The target was a bacterial cytokinin riboside 5'-monophosphate phosphoribohydrolase.

Target sequence: MMNVCVFCGSREGEKPVFMEAARDLGKYLAENSHTLVYGGANVGLMGAVADSHLKHGGEVIGIMPEVLKHYEVAHEALTELHWVKDMHERKAMMEKKSDAFISLPGGVGTLEEFFEQFTWNQIGVHTKPVGLYNVDSYYELLIQFMQNVERSGFLREGDIQKLSIIESVSELKEKMGI

Starting minibinder sequence: SREEYYAALRRLAEAMEALMDAYAKLKESGGDDDEDNEDFEEAYQEFEQAFKDLYDEAEKLKRQ

Co-folded model of the target and the binder:
């Protein structure tokens, strides 16, 4: 039983497989008695993972920044909803409340959240598992470019191997202990 | 500072997005367009530098 933080986009993506993966993740986490920690919105991949998690009896903690309240509609059925001042407090609280981090597909905001947790893990601020859910190879280029950065000497040898690459929820237990 | 750290974090995320865009253009041209190759190389160098800078800023915050 862990608090698992999911970073993802507020859009659905262009292919049904993105929404399906979000629902699969939400279901898996609920069925394995994990609590979902996420950004609190009710649309796109964010809404899909939360809706699926709740549907399967899971508890959800949403963390919403006040600066986005006019752009994102808070999910009204969450177990807990925390309002914070800004995006930086949102990220800090998400880290504080979570035991592991998984990124579903998303844009620049999702990448920011991913890079922060990956970097903190690598420099020893925390030792929590960090994973990329590589839905339909969405993250394949990111993975390749990070491996090249490692080979160029800007990441320590072996740093990328600590990152969990998830192709389906069936890998979560073995790769991330979830 | 925290502000420098957050700026480095945003820079890296934006550099990754730009790198993906440059790569897509390179694939569309089949790798035969010198301008697309130069753009890709610049984007990749920016991504690498942004990664290094993020680590530097994160280490500074950890020490504070």
């Amino acid at each position: 039983m862990m608090n698992v933080c999911v970073f993802c986009g507020s859009r659905e993506g262009e292919k049904p497989v993105f929404m399906e993966a979000a629902r699969d993740l939400g279901k898996y986490l609920a069925e394995n008695s994990h609590t979902l920690v996420y950004g609190g919105a009710n649309v796109g991949l964010m809404g899909a993972v939360a809706d699926s998690h709740l549907k399967h009896g899971g508890e959800v903690i949403g963390i919403m920044p006040e600066v986005l309240k006019h752009y994102e509609v808070a999910h009204e059925a969450l177990t807990e909803l925390h309002w914070v001042k800004d995006m930086h407090e949102r990220k800090a609280m998400m880290e504080k409340k979570s035991d592991a981090f998984i990124s579903l597909p998303g844009g620049v905001g999702t990448l920011e959240e991913f890079f922060e947790q990956f970097t903190w893990n690598q420099i020893g601020v925390h030792t929590k598992p960090v994973g990329l859910y590589n839905v339909d190879s969405y993250y394949e280029l990111l993975i390749q470019f990070m491996q090249n950065v490692e080979r160029s000497g800007f990441l320590r040898e072996g740093d990328i191997q600590k990152l969990s690459i998830i192709e389906s929820v069936s890998e979560l237990k073995e790769k991330m202990g979830i | 500072s925290r502000e420098e750290y957050y700026a480095a974090l945003r820079r890296l995320a934006e550099a990754m997005e730009a790198l993906m865009d440059a790569y897509a253009k390179l694939k569309e041209s089949g790798g035969d367009d010198d301008e697309d190759n130069e753009d890709f190389e610049e984007a990749y160098q920016e991504f690498e530098q942004a990664f290094k800078d993020l680590y530097d800023e994160a280490e500074k915050l950890k020490r504070q």

All structures and changes in binding described here were computed from modelled interfaces, not measured.

## Step 1: L9M

L9, on the binder's first helix, lay against the target's E112, F115 and E116. Replacing it with methionine produced a large predicted loss, and the starting design remained the baseline. The variant could not be placed reliably on the target, so no contacts explained the result, although a longer, more flexible side chain may have fitted this site poorly.

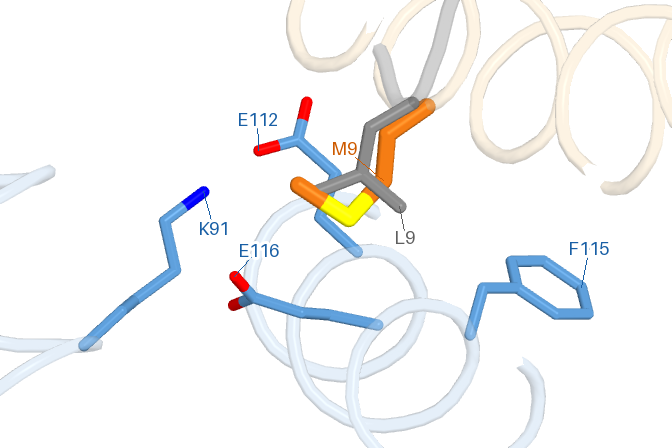
L9M beside target K91, E112, F115 and E116, with the old side chain in gray, the new one in orange and target residues in blue. Dashes in these pictures mark polar contacts in a single prediction; a bond that most other predictions lack is treated as absent in the text.

## Step 2: A58P

On the binder's second helix, A58 only grazed target T119 and I123. Its change to proline gave a predicted loss and was discarded. P58 made no lasting contact, and the hydrogen bond to target E116 passed from binder Y5 to Y6. Proline cannot donate a backbone hydrogen bond, so it may have distorted the helix and shifted the binder.

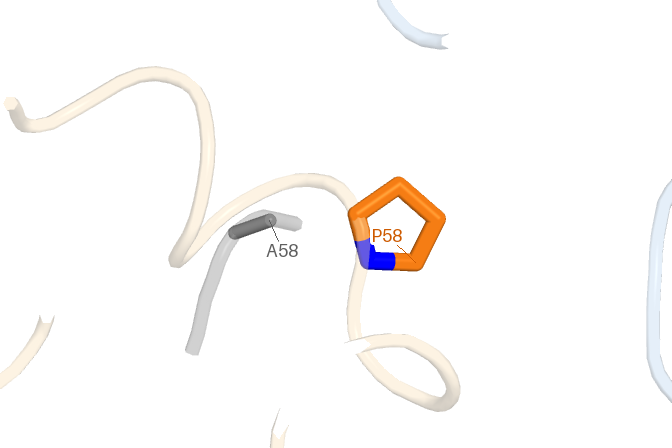
A58P, with the old binder superimposed on the new pose and no target residue near enough to draw.

## Step 3: E17Q

Binder E17, which rested against target V108, became glutamine. Predicted binding was essentially unchanged, and the baseline stood. Q17 still touched V108, suggesting that this contact did not need a negative charge.

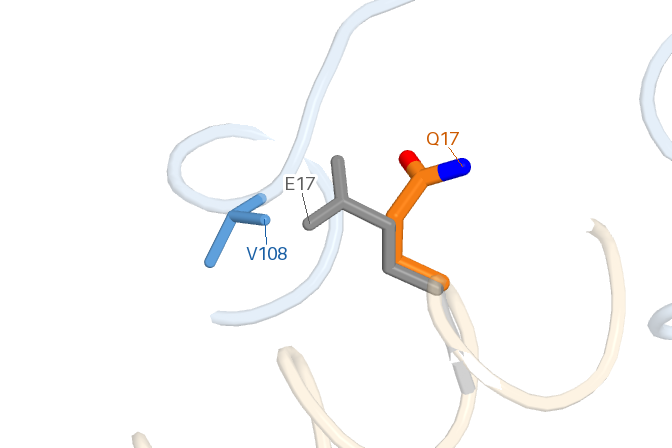
E17Q next to target V108.

## Step 4: Y6H and A13V

Two edits were combined on the first helix, where Y6 touched target H88 and A13 touched target L111 and E112. The result was a predicted loss, and neither was kept. H6 stayed against H88 and added a hydrogen bond to it, while V13 met target V108, E112 and F115. Binder M16 lost target L111, and binder E17 lost V108. The bulkier valine may have crowded its neighbors away, but its effect could not be separated from that of Y6H.

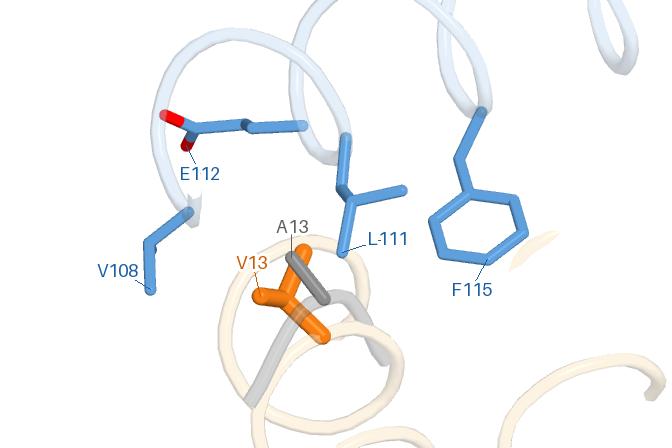
A13V among target V108, L111, E112 and F115.

## Step 5: F51H

Binder F51 occupied a hydrophobic patch formed by target F115, F118, M146, V149 and L155. Histidine in its place brought a predicted loss and was rejected. H51 retained only L155, and binder E48 lost its hydrogen bond to target S152. The smaller, more polar ring probably covered this nonpolar surface less well.

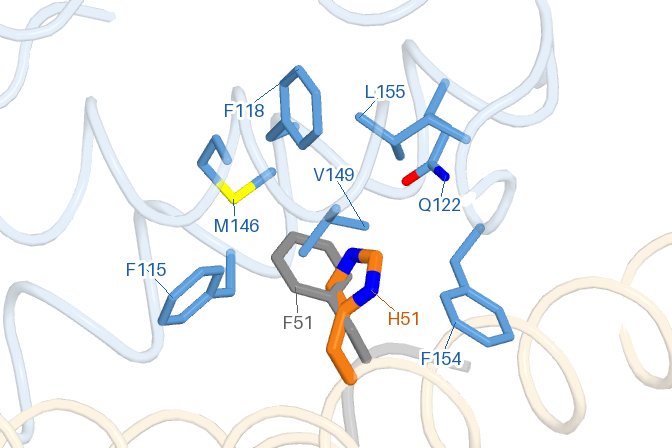
F51H with target F115, F118, M146, V149 and L155 among the surrounding residues.

## Step 6: F47L and E59S

Both edits fell on the second helix, where F47 contacted target F145 and V149 and E59 contacted target I123. Together they yielded a predicted gain and became the new baseline.

L47 kept F145, while S59 scarcely reached I123. Binder M16, L19 and F40 all left F145 and now lay against target L141, and binder R10 picked up target V108. The smaller leucine may have let the helices settle differently around F145, although this step alone could not apportion the credit.

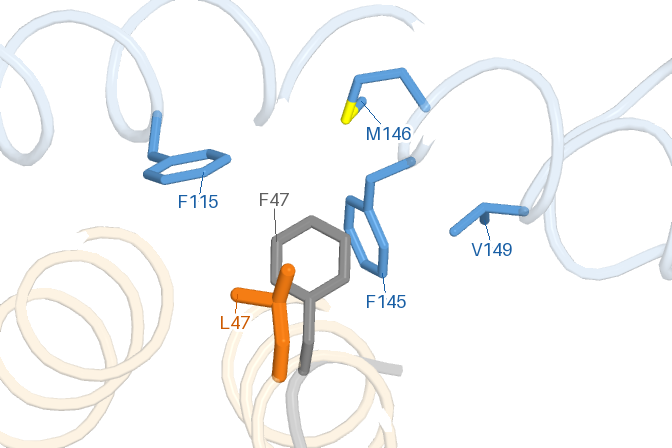
F47L near target F115, F145, M146 and V149.

## Step 7: L9I and F51Q

Binder L9, against target E112, F115 and E116, became isoleucine, and F51, against target F118, F145, M146, V149 and L155, became glutamine. A predicted loss followed, leaving the baseline in place. I9 kept the same partners, but binder Y5 lost its hydrogen bond to E116, and Q51 reached only F145 and V149. Either the disturbance on the first helix or a polar amide in the hydrophobic patch could have been responsible.

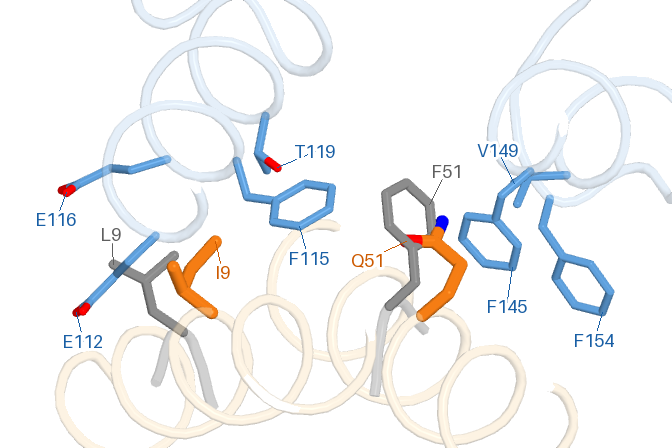
F51Q and L9I with target E112, F115, E116, T119, F145, V149 and F154.

## Step 8: L9V and F40L

Valine replaced binder L9 at the site formed by target E112, F115 and E116, and leucine replaced F40, which touched target L141. The pair was dropped after a large predicted loss. V9 no longer reached F115, and L40 had no stable partner. The bond from binder Y5 to E116 disappeared again, as did the contact of binder F51 with target F118. Shrinking both side chains probably left the interface underfilled, though neither edit was tested alone.

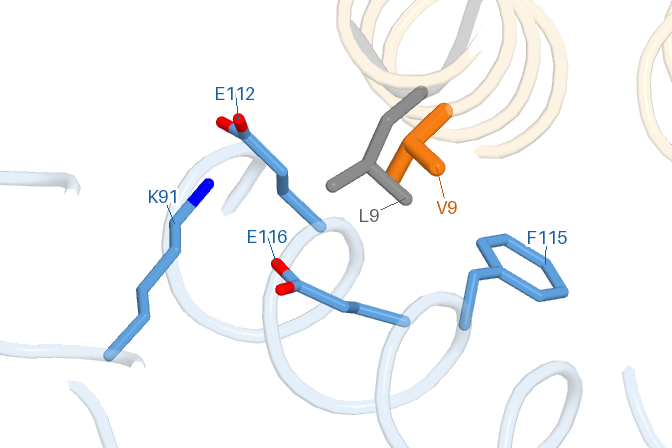
L9V beside target K91, E112, F115 and E116.

## Step 9: L47F

Binder L47, in contact with target F145, was returned to phenylalanine while S59 was retained. This caused a large predicted loss, so leucine stayed. F47 touched target F115 as well as F145, but the wider reach evidently did not help, perhaps because the ring was too bulky for the helices to seat well. By isolating position 47, the reversal pointed to F47L as the source of the gain in step 6.

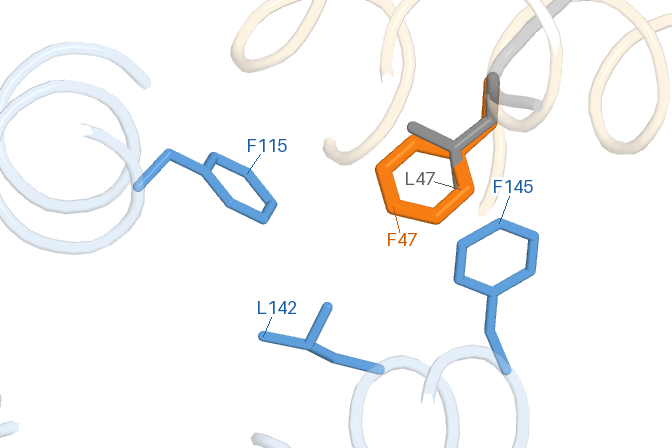
L47F near target F115, L142 and F145.

## Step 10: L12T

Binder L12, which leaned on target F115, was changed to the smaller, more polar threonine. The outcome was a predicted gain, and T12 joined L47 and S59 in the baseline.

T12 still touched F115, and binder F51 regained its contact with that ring. The contacts of binder R10 with target V108 and binder L61 with target W120 were lost. A shorter side chain at position 12 plausibly made room for both helices to close around F115.

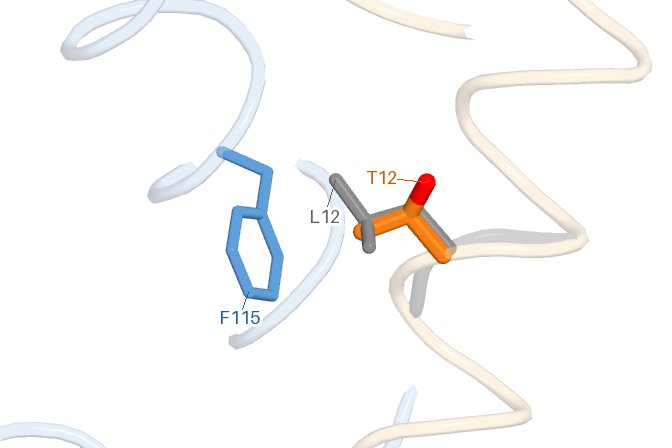
L12T next to target F115.

## Step 11: L54F and Y55Q

Binder L54, which only brushed target F115 and T119, became phenylalanine, and Y55, against target Q122 and I123, became glutamine. The combination was predicted to be neutral and was not adopted. F54 engaged target F115, E116 and T119, and Q55 hydrogen-bonded to the backbone of target F154. These additions may have been offset by the loss of the tyrosine's packing and of binder F51's contact with target L155.

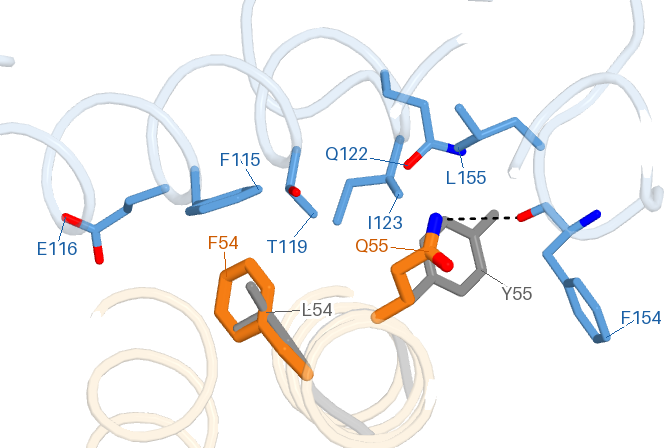
Y55Q and L54F with target F115, E116, T119, Q122, I123, F154 and L155.

## Step 12: L9I and S59R

Isoleucine again replaced binder L9 beside target E112, F115 and E116, this time with arginine replacing S59, which hardly met target I123. The variant showed a predicted loss and was set aside. As in step 7, I9 kept its neighbors while binder Y5 lost its hydrogen bond to E116, hinting that branching close to the backbone disturbed this site. R59 also brought a positive charge near target R156, so repulsion may have contributed.

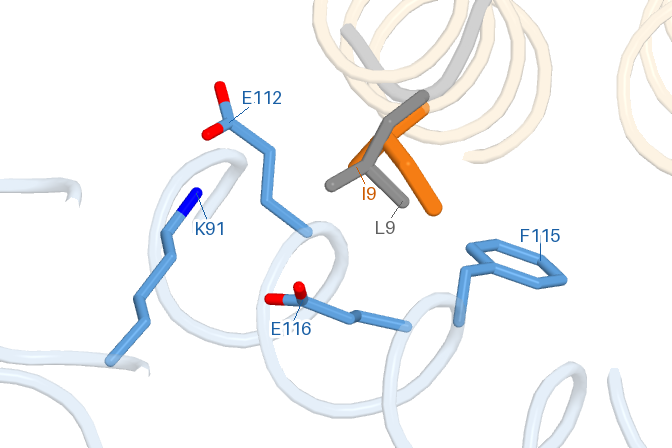
L9I beside target K91, E112, F115 and E116.

## Step 13: F40Y and F51Y

Two binder phenylalanines became tyrosines: F40, against target L141, and F51, against target F115, F145, M146, V149, F154 and L155. There was no appreciable predicted change, and the baseline was retained. Y40 made only marginal contact with L141, whereas Y51 kept most of the patch and hydrogen-bonded to target Q122. Tyrosine was probably tolerated at position 51 because it preserved the large ring and its hydroxyl found a partner.

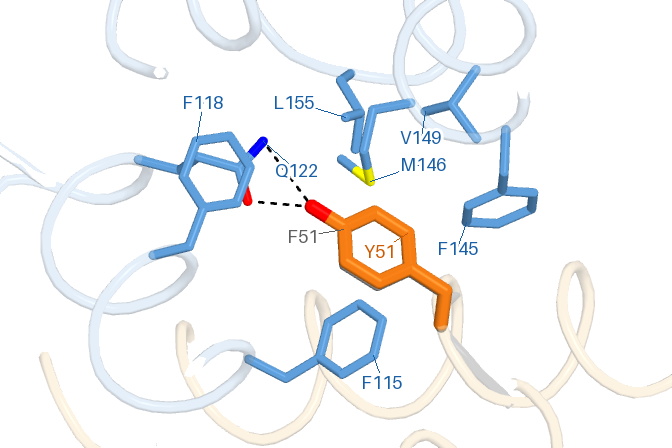
F51Y among target F115, F118, Q122, F145, M146, V149 and L155.

## Step 14: E17Q

This edit was repeated in a baseline where binder E17 now hydrogen-bonded to the backbone of target V108. Predicted binding again held level, and glutamate stayed. Q17 touched V108 without that bond, which suggested that the bond contributed little.

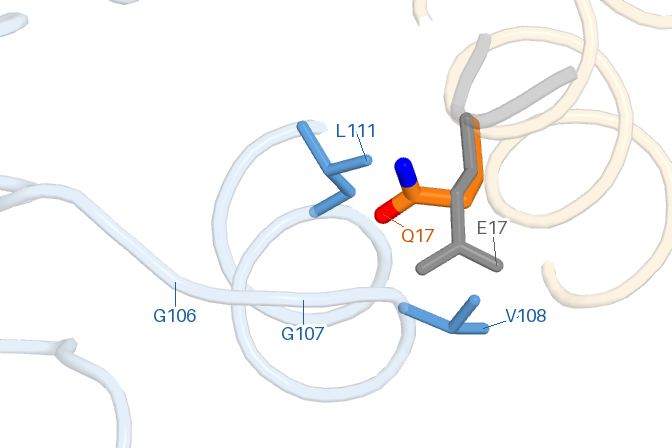
E17Q near target G106, G107, V108 and L111.

## Step 15: E17Q and Y55Q

Glutamine replaced both binder E17, bonded to the backbone of target V108, and Y55, which lay on target Q122 and I123. Neither a gain nor a loss was predicted, so the baseline stood. Q17 rested on V108, Q55 hydrogen-bonded to target T119 and Q122, and binder K52 lost target F154. Since E17Q alone was neutral, polar bonds at position 55 apparently made up for the missing ring.

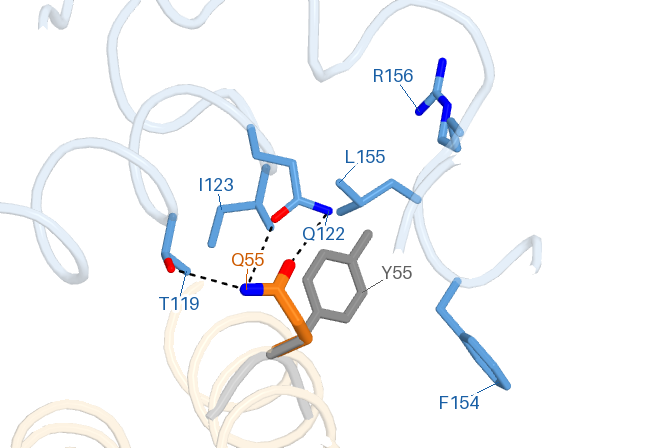
Y55Q with target T119, Q122, I123, F154, L155 and R156.

## Step 16: L47I and F51K

Binder L47, against target F145, became isoleucine, and F51, in the patch around target F115, M146 and V149, became lysine. A large predicted loss resulted, and both edits were rejected. No dependable bound arrangement emerged from which to read contacts. Burying a charge among nonpolar residues was a likely cause, consistent with the losses seen with histidine and glutamine there, but L47I may have added to it.

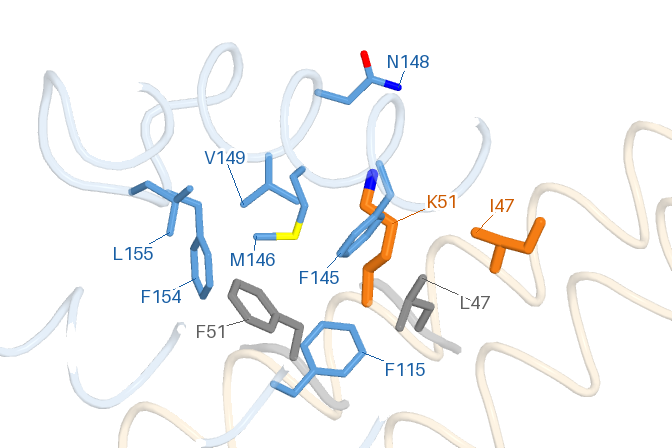
F51K and L47I, superimposed on the earlier design's pose, with target F115, F145, M146, N148, V149, F154 and L155.

## The final design and what the predictions favored

The best design was the baseline established in step 10. It carried L12T, F47L and E59S, which together gave a large predicted gain over the starting design and a confidently modelled interface.

Final sequence: SREEYYAALRRTAEAMEALMDAYAKLKESGGDDDEDNEDFEEAYQELEQAFKDLYDEASKLKRQ

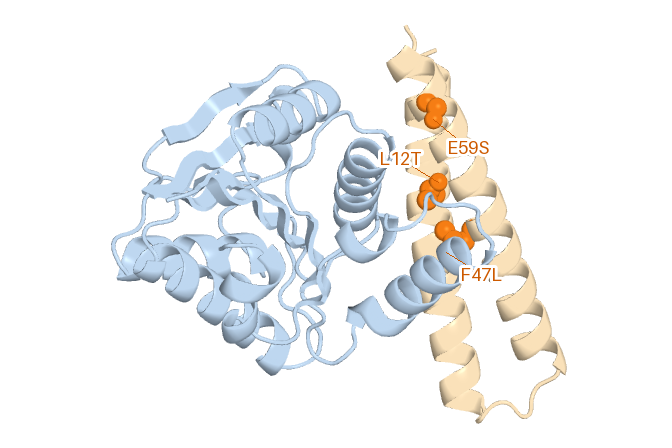
The final complex, with the target in pale blue, the binder in pale orange and side chains that differ from the start as orange spheres.

The predictions favored a binder that covered the target's hydrophobic surface around F115 and F145 without crowding it. This meant a large aromatic ring at binder position 51, either phenylalanine or apparently tyrosine, with leucine preferred to phenylalanine at 47 and threonine to leucine at 12. Leucine was favored at 9, where every variant carrying a substitute lost ground. Binder Y5 hydrogen-bonded to target E116 and W120, and losing the E116 bond repeatedly accompanied predicted losses. Binder M16, L19, Y23 and F40 covered target L141, and binder R10 formed a salt bridge with target E112, although none of these was tested alone.

Binder positions 17 and 55 were more permissive, and both accepted glutamine. The predictions disfavored histidine at 51 and proline at 58. Less certainly, because they came in paired edits, they also argued against glutamine or lysine at 51, more bulk than alanine at 13, and a positive charge at 59 near target R156.